Interviewer: What surface does the binder cover?

Designer: A patch of helices and loops, mixing aromatic, polar and charged side chains, on a methyltransferase domain-containing protein from Planctomycetota. All structures and outcomes here are computed, and none is backed by experiment.

Interviewer: The target's sequence is: MNGPEIVGDYLHKEYPKQFAKTEFWKQIKRTVNGEPVSDQDIDLIVKQIISQLDLQPNDHLLDLGCGNGALASRLFSQCKQYTGVDFSEYLLSVAEEYFCPRDGIRYIQSDIRQTQNFVSAATSANKVLIYGCIGYLHRHEVKMLLHDLKTALCGLSTILIGNVADESRAGEFFRARSVNDYLLDDPSSPIGVWWEQAEWKKIGDELGFQTTCVSMRDDFYGSRYRYDVVFENNHAPKSVG

The binder starts as this 73-residue miniprotein: MSEEEMKEELLEIYKEFMKMFKEMYKVLSELRKEAEGMSGKSREKMEEKIEEMFEIVDFRELQFEYLMKKVLQ

A model of the two together, with the target as the first chain:
Amino acid sequence: MNGPEIVGDYLHKEYPKQFAKTEFWKQIKRTVNGEPVSDQDIDLIVKQIISQLDLQPNDHLLDLGCGNGALASRLFSQCKQYTGVDFSEYLLSVAEEYFCPRDGIRYIQSDIRQTQNFVSAATSANKVLIYGCIGYLHRHEVKMLLHDLKTALCGLSTILIGNVADESRAGEFFRARSVNDYLLDDPSSPIGVWWEQAEWKKIGDELGFQTTCVSMRDDFYGSRYRYDVVFENNHAPKSVG
Amino acid sequence: MSEEEMKEELLEIYKEFMKMFKEMYKVLSELRKEAEGMSGKSREKMEEKIEEMFEIVDFRELQFEYLMKKVLQ
């Protein structure tokens, strides 16, 4: 008798397979109204990541929830080393086939909540990216992840958490979609956990980070309901130069 | 019908509904293009309704996936 785990994994493992291997944005649901987000919107995401992380040529970027590597590939020229972590064996197989152009690019299959499974392979990482997936962790799991990253990565300077659902905008979001009963604190809900921006500053203060929430341009497809969070390590001041 | 056979049937229904959502986006895109040929207040009202439907369909697709993940777990 086949176990439920095989059936339960279908939507995570099989959903991307319905698209051509080169339909990278559809595979990870980076779409608007069923179509891939525009090249302009992808460029805006990439520019925000580069700017907010202050990516430098010698950086080691740790990308948690990297999916198929399509977004990450836009960042490879901005750092020396890249380590991508994702749960999906299939998405990583696409990443290895299409987005592994040089030494210094590595992918690890792991649940990002299990930091012990990947952090030892990326101890030199000084920049961390978590884009589009934080809402699928419970609040306490997010705090634990940030604590573990700071503890394990002695050179850590900056963490960017991108595309966070803005709890202060949830009413507008669901009203526009004629939804009256919705969940804001359930990582297994369609959008996952929604966050007030002030919650991040509280976490940052508790963990020793300087915290900033940043918006995308008004014409970015997600700017109405989403924002980014930047954590800067208080013990890594910049030199005046 | 065995539990495994039932889950296989549900998975096939899931795939058919996902095809349905894709067709709904296609129809809405075609209607949007037809609305470009209208003028005045009729065009504005039609475009408003089309965009409302896009938002509804987009979320209902997400909602359906959420529920099917729970059922097929």

The first trial is E65L+Y66H, in the binder's second helix. The start has no reliable pose, so there are no old contacts to assign. Would the binder hold on more firmly?

Designer: Yes, it is predicted to, and this becomes the baseline, the best design so far. Leu65 rests against target Tyr15 and Lys29, and His66 against target Ser189 and Pro190. Leucine plausibly suits the aromatic ring and lysine's hydrocarbon stem, but the two changes share the credit.

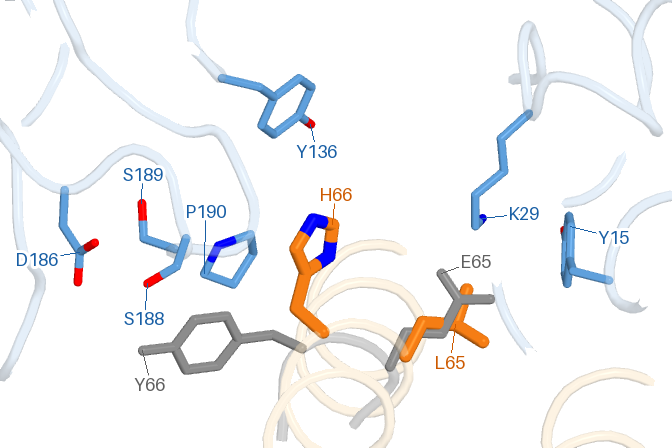
E65L+Y66H near target Tyr15, Lys29, Ser189 and Pro190, with old side chains gray, new ones orange and target residues blue. Throughout, dashed lines are the polar contacts of just the one model drawn; the text counts only contacts that most of the models share.

Interviewer: The binder's last residue, Gln73, grazes target Pro4 and Gly8. Is Q73N an improvement or a liability?

Designer: Neither, by prediction, so the baseline stays. The shorter amide only brushes target Gly8 and Asp9.

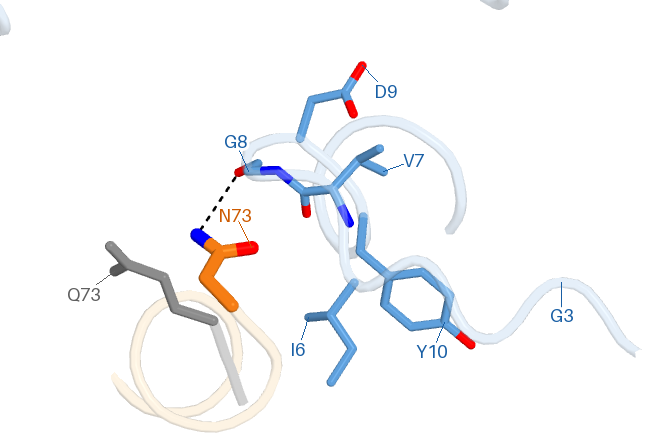
Q73N near target Gly8, Asp9 and Tyr10.

Interviewer: In the first helix, binder Leu11 leans on target Tyr10. Does L11V compromise recognition?

Designer: No, predicted recognition is unaffected, and we keep leucine. Valine loses steady contact, suggesting this touch contributes little.

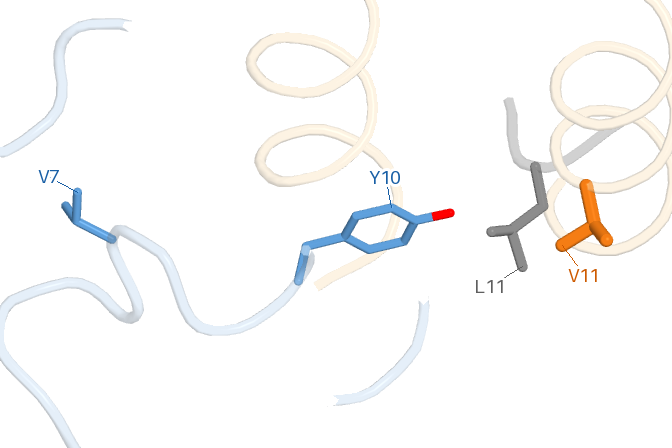
L11V near target Val7 and Tyr10.

Interviewer: Binder Glu55, in the second helix, lies against target Arg177. Does E55D strengthen binding?

Designer: Yes, predicted binding is stronger, and the change stays. Asp55 keeps that contact and adds a salt bridge. The charge is the same, so the shorter side chain probably positions it better.

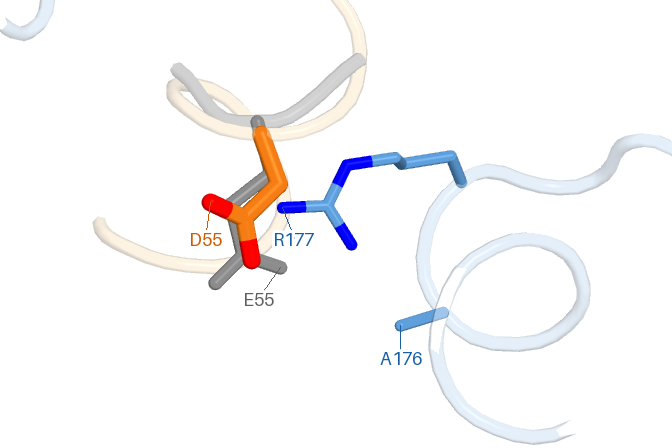
E55D near target Ala176 and Arg177.

Interviewer: Binder Ser29, in the first helix, has no lasting target contact. Would S29R give a firmer hold?

Designer: Yes, a firmer one in the model, and it joins the baseline. Arg29 reaches target Glu35 and forms a salt bridge. Its length and charge may help at this stage, though that needn't make it indispensable.

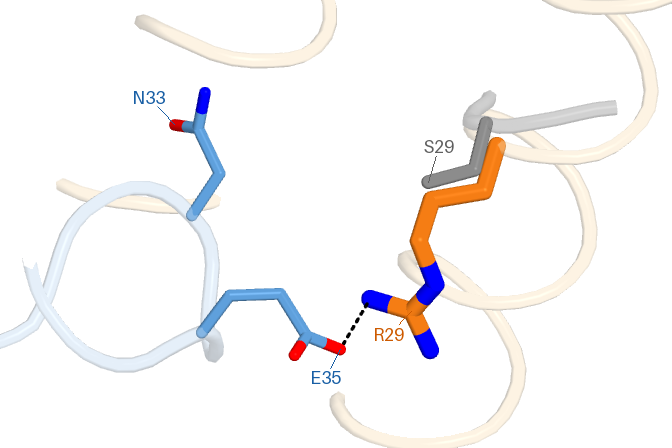
S29R near target Asn33 and Glu35.

Interviewer: Next is K7S+E61P+Q63I. Binder Lys7 has no steady partner, Glu61 forms a salt bridge with target Lys29, and Gln63 sits on target Pro190. Improvement or liability?

Designer: A predicted liability, so it is dropped. Ser7 meets target Tyr10, but Pro61 loses the bridge, Ile63 only skims target Val179 and Pro190, and contacts shift elsewhere. Proline inside a helix is a likely culprit, though it isn't tested alone.

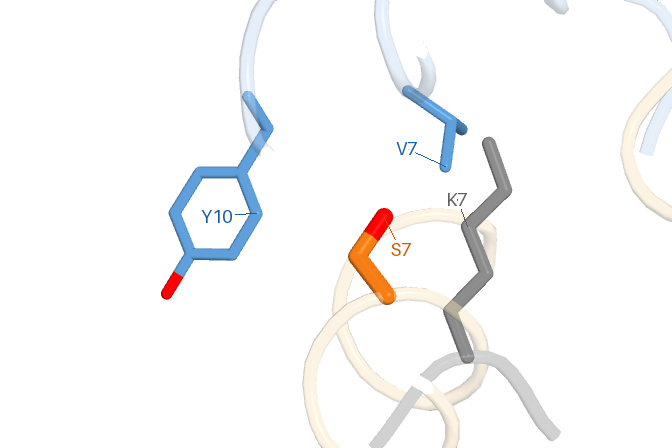
K7S near target Val7 and Tyr10.

Interviewer: Binder His66 now lies along target Ser188 to Pro190, hydrogen bonding to Ser188's backbone, while Gln73 touches target Gly8. Does H66F+Q73T compromise recognition?

Designer: No, computed recognition is about the same, and the baseline stands. Phe66 packs against target Tyr136, Ser189 and Pro190, and Thr73 against target Val7. Nonpolar contact may offset the lost hydrogen bond.

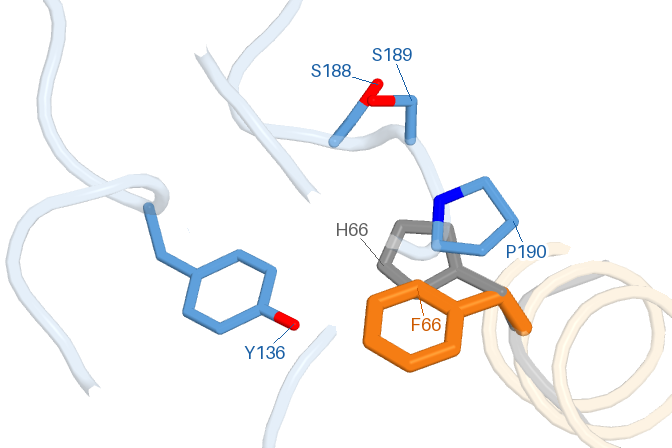
H66F near target Tyr136, Ser188, Ser189 and Pro190.

Interviewer: What about K7M+D58H? Binder Lys7 has no regular contact, while Asp58, in the second helix, nestles against target Asn33 and hydrogen bonds to its backbone. Does binding strengthen?

Designer: No, it is predicted to be far weaker, and the pair is discarded. No dependable pose remains. A bulkier histidine may be unable to replace aspartate's backbone bond, though Met7 could contribute too.

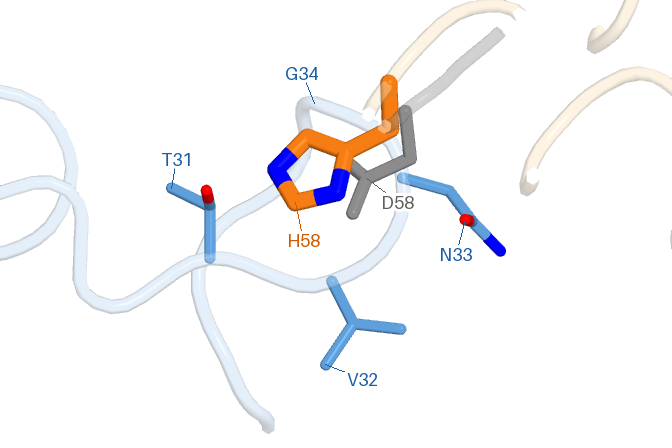
D58H near target Val32, Asn33 and Gly34.

Interviewer: Along the binder's second helix, Arg60 hydrogen bonds to target Ser178's backbone, Glu61 pairs with target Lys29, and Lys70 touches target Ser188. Would R60F+E61S+K70A hold more firmly?

Designer: No, far less firmly by prediction, so the baseline remains. The model finds no convincing placement. Removing these long, charged side chains together probably costs too much, but their shares can't be separated.

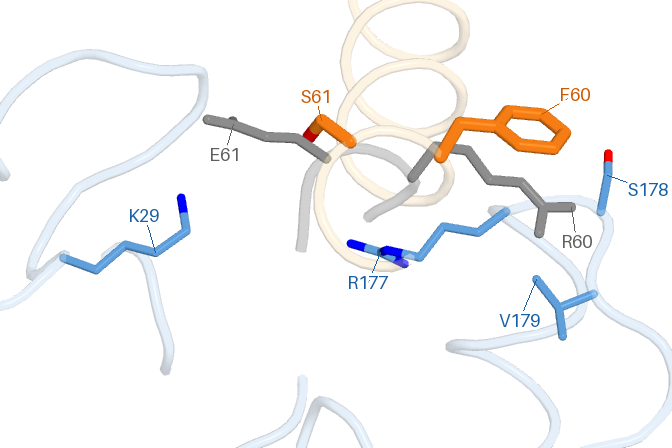
R60F and E61S, laid onto the earlier design's pose, near target Lys29, Arg177, Ser178 and Val179.

Interviewer: Binder Leu11 contacts target Tyr10, Arg29 bridges to target Glu35, and Lys70 meets target Ser188. Does L11R+R29V+K70Q help or hurt?

Designer: It hurts predicted binding badly and is set aside. None of the new residues keeps a steady contact. Binder Asp58 also loses its bond to target Asn33, and binder Phe59 its contact with target Ile191, so the cost may reflect a wider disturbance.

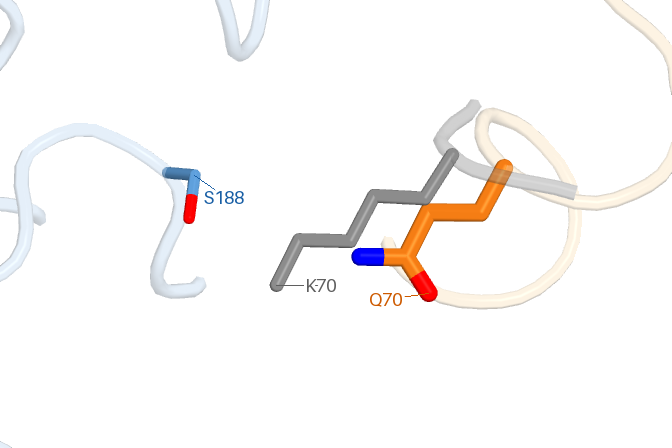
K70Q near target Ser188.

Interviewer: Now F59Y+M68L+K69N, all in the second helix. Binder Phe59 sits among target Phe173, Phe174, Arg177, Val179, Pro190 and Ile191. Binder Met68 grazes target Leu11, and Lys69 rests on it. Is recognition compromised?

Designer: No, predicted recognition improves, and all three enter the baseline. Tyr59 keeps those neighbors except Ile191. Leu68 settles on target Tyr10, as does binder Leu65. Asn69 still touches target Leu11 and hydrogen bonds to the backbone of both Tyr10 and Leu11. Better packing and a short amide suited to exposed backbone could explain it, but no change is isolated.

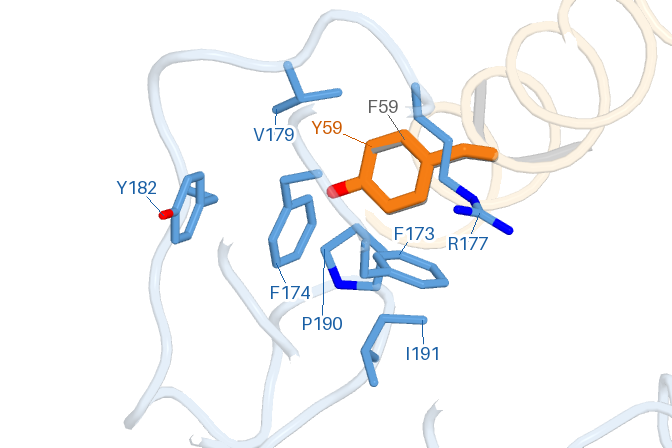
F59Y near target Phe173, Phe174, Arg177, Val179 and Pro190.

Interviewer: Binder Ile13 has no steady target contact, Leu72 lies on target Tyr10, and Gln73 skims target Gly8. Does I13L+L72M+Q73N strengthen binding?

Designer: No, modelled binding stays about level, so nothing carries forward. Leu13 finds no partner, Met72 keeps target Tyr10, and Asn73 bonds to target Asp9's backbone. Either hydrophobic side chain seems adequate at 72.

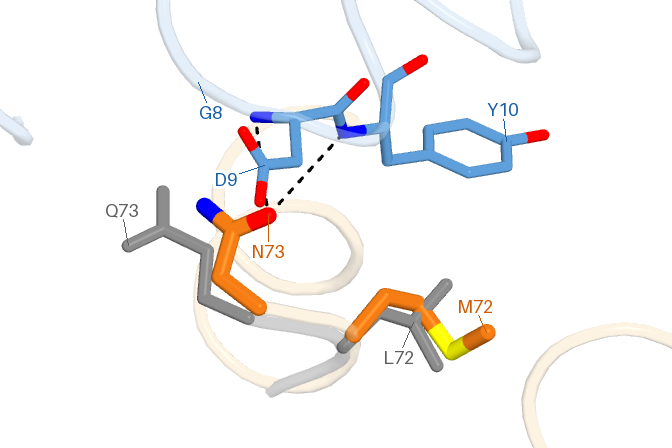
L72M and Q73N near target Gly8, Asp9 and Tyr10.

Interviewer: Binder Tyr14 brushes target Tyr10, Tyr15 and Gln18, and Arg29 now only grazes target Asn33 and Glu35. Would Y14Q+R29G give a firmer hold?

Designer: No, the expected hold is much as before, and the baseline stays. Gln14 hydrogen bonds to target Tyr10, while Gly29 has no contact. Binder Glu61 gains packing against target Lys29, and Arg60 loses its backbone bond. With its salt bridge already gone, Arg29 may have little left to give.

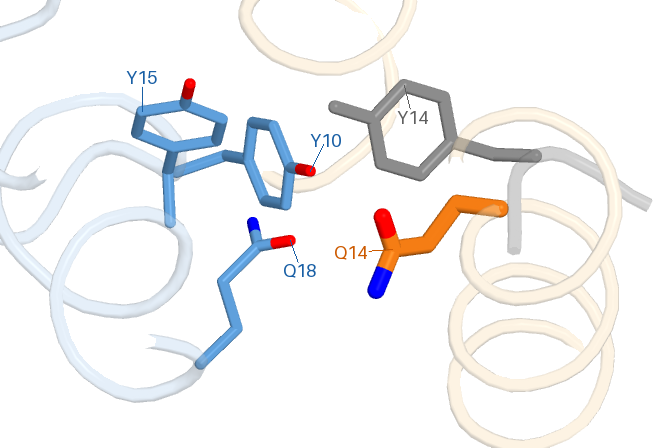
Y14Q near target Tyr10, Tyr15 and Gln18.

Interviewer: Then V27T+L72M+Q73N. Binder Val27 has no stable target contact, Leu72 meets target Tyr10, and Gln73 brushes target Gly8. Gain or liability?

Designer: Neutral in the prediction, and not adopted. Thr27 stays out of the interface, and Met72 remains on target Tyr10. Asn73 touches target Gly8 and Asp9, bonding to the latter's backbone without evident benefit.

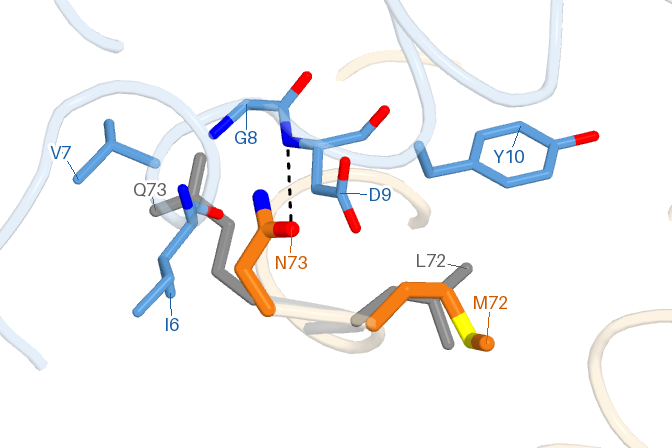
L72M and Q73N near target Gly8, Asp9 and Tyr10.

Interviewer: On this baseline, with Gln73 just reaching target Gly8, does Q73N alone compromise recognition?

Designer: No, predicted recognition is unchanged, and glutamine stays. Asn73 touches target Asp9 and bonds to target Tyr10's backbone. Its shifting partners suggest a mobile chain end, where a hydrogen bond is worth little.

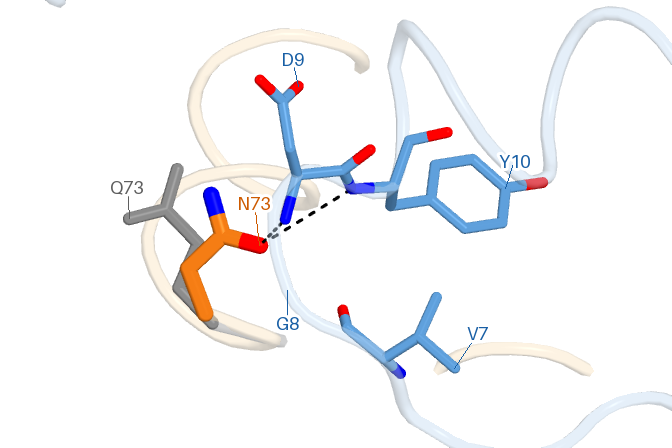
Q73N near target Gly8, Asp9 and Tyr10.

Interviewer: Binder Glu52, in the second helix, lightly touches target Ala176 and Ser178. Does E52G strengthen binding?

Designer: No, computed binding is about the same, and we keep glutamate. Gly52 still grazes target Ala176, so the side chain seems peripheral.

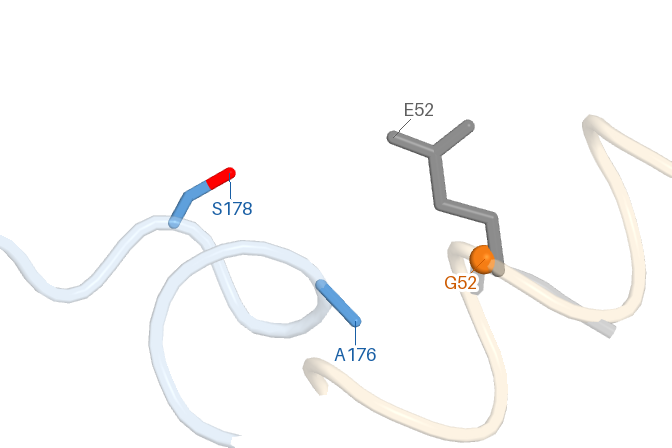
E52G near target Ala176 and Ser178.

Interviewer: Its neighbor Glu51 has no steady target contact, while Glu52 skims target Ala176 and Ser178. Would E51Q+E52G hold more firmly?

Designer: No, about as firmly by prediction, leaving the baseline in place. Gln51 brushes target Asn33, and Gly52 target Ala176. Binder Asp58 loses its backbone bond to target Asn33, so that bond alone probably doesn't explain the collapse with K7M+D58H.

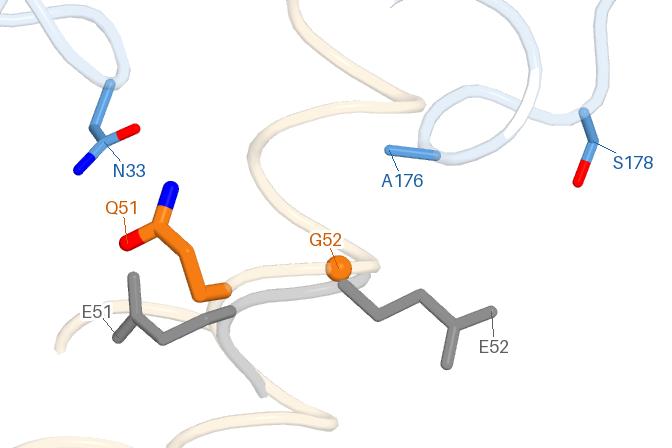
E51Q+E52G near target Asn33, Ala176 and Ser178.

Interviewer: Which design is best overall?

Designer: The one carrying S29R+E55D+F59Y+E65L+Y66H+M68L+K69N. Its predicted interface is confident and far better than the start's.

Its sequence is: MSEEEMKEELLEIYKEFMKMFKEMYKVLRELRKEAEGMSGKSREKMEEKIEEMFDIVDYRELQFLHLLNKVLQ

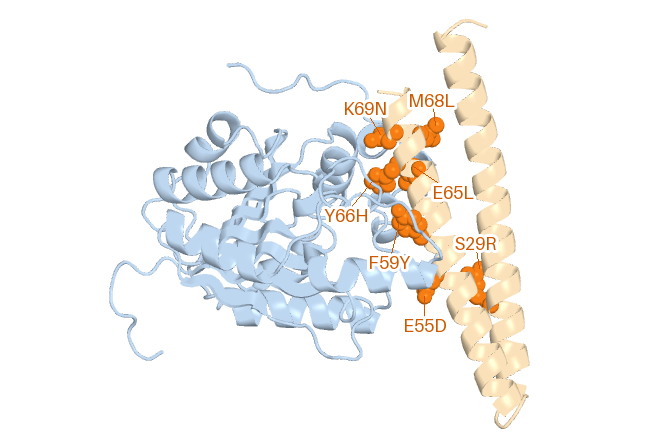
The final complex, with the target pale blue, the binder pale orange and side chains that differ from the start as orange spheres.

Interviewer: What does this target want from a binder?

Designer: The predictions favor an interface carried mainly by the binder's second helix. They favor an aromatic ring at 59, beside target Phe173, Phe174 and Pro190, and hydrophobic side chains at 62, 65, 68 and 72, spanning target Pro190, Lys29, Tyr15 and Tyr10. At 66, histidine or phenylalanine fits against target Pro190.

Around that packing, they favor Asp55 for target Arg177, Glu61 for target Lys29, and polar side chains that reach the target's backbone: Asp58 at Asn33, Arg60 at Ser178 and Asn69 at Tyr10 and Leu11. Binder Lys70 adds a bond to target Ser188. Arginine at binder position 29 helps early but later seems dispensable, and changes at 52 and 73 make little difference.

Although the evidence comes from combined changes, the predictions argue against proline within the second helix, histidine at 58, and stripping several charged contacts at once.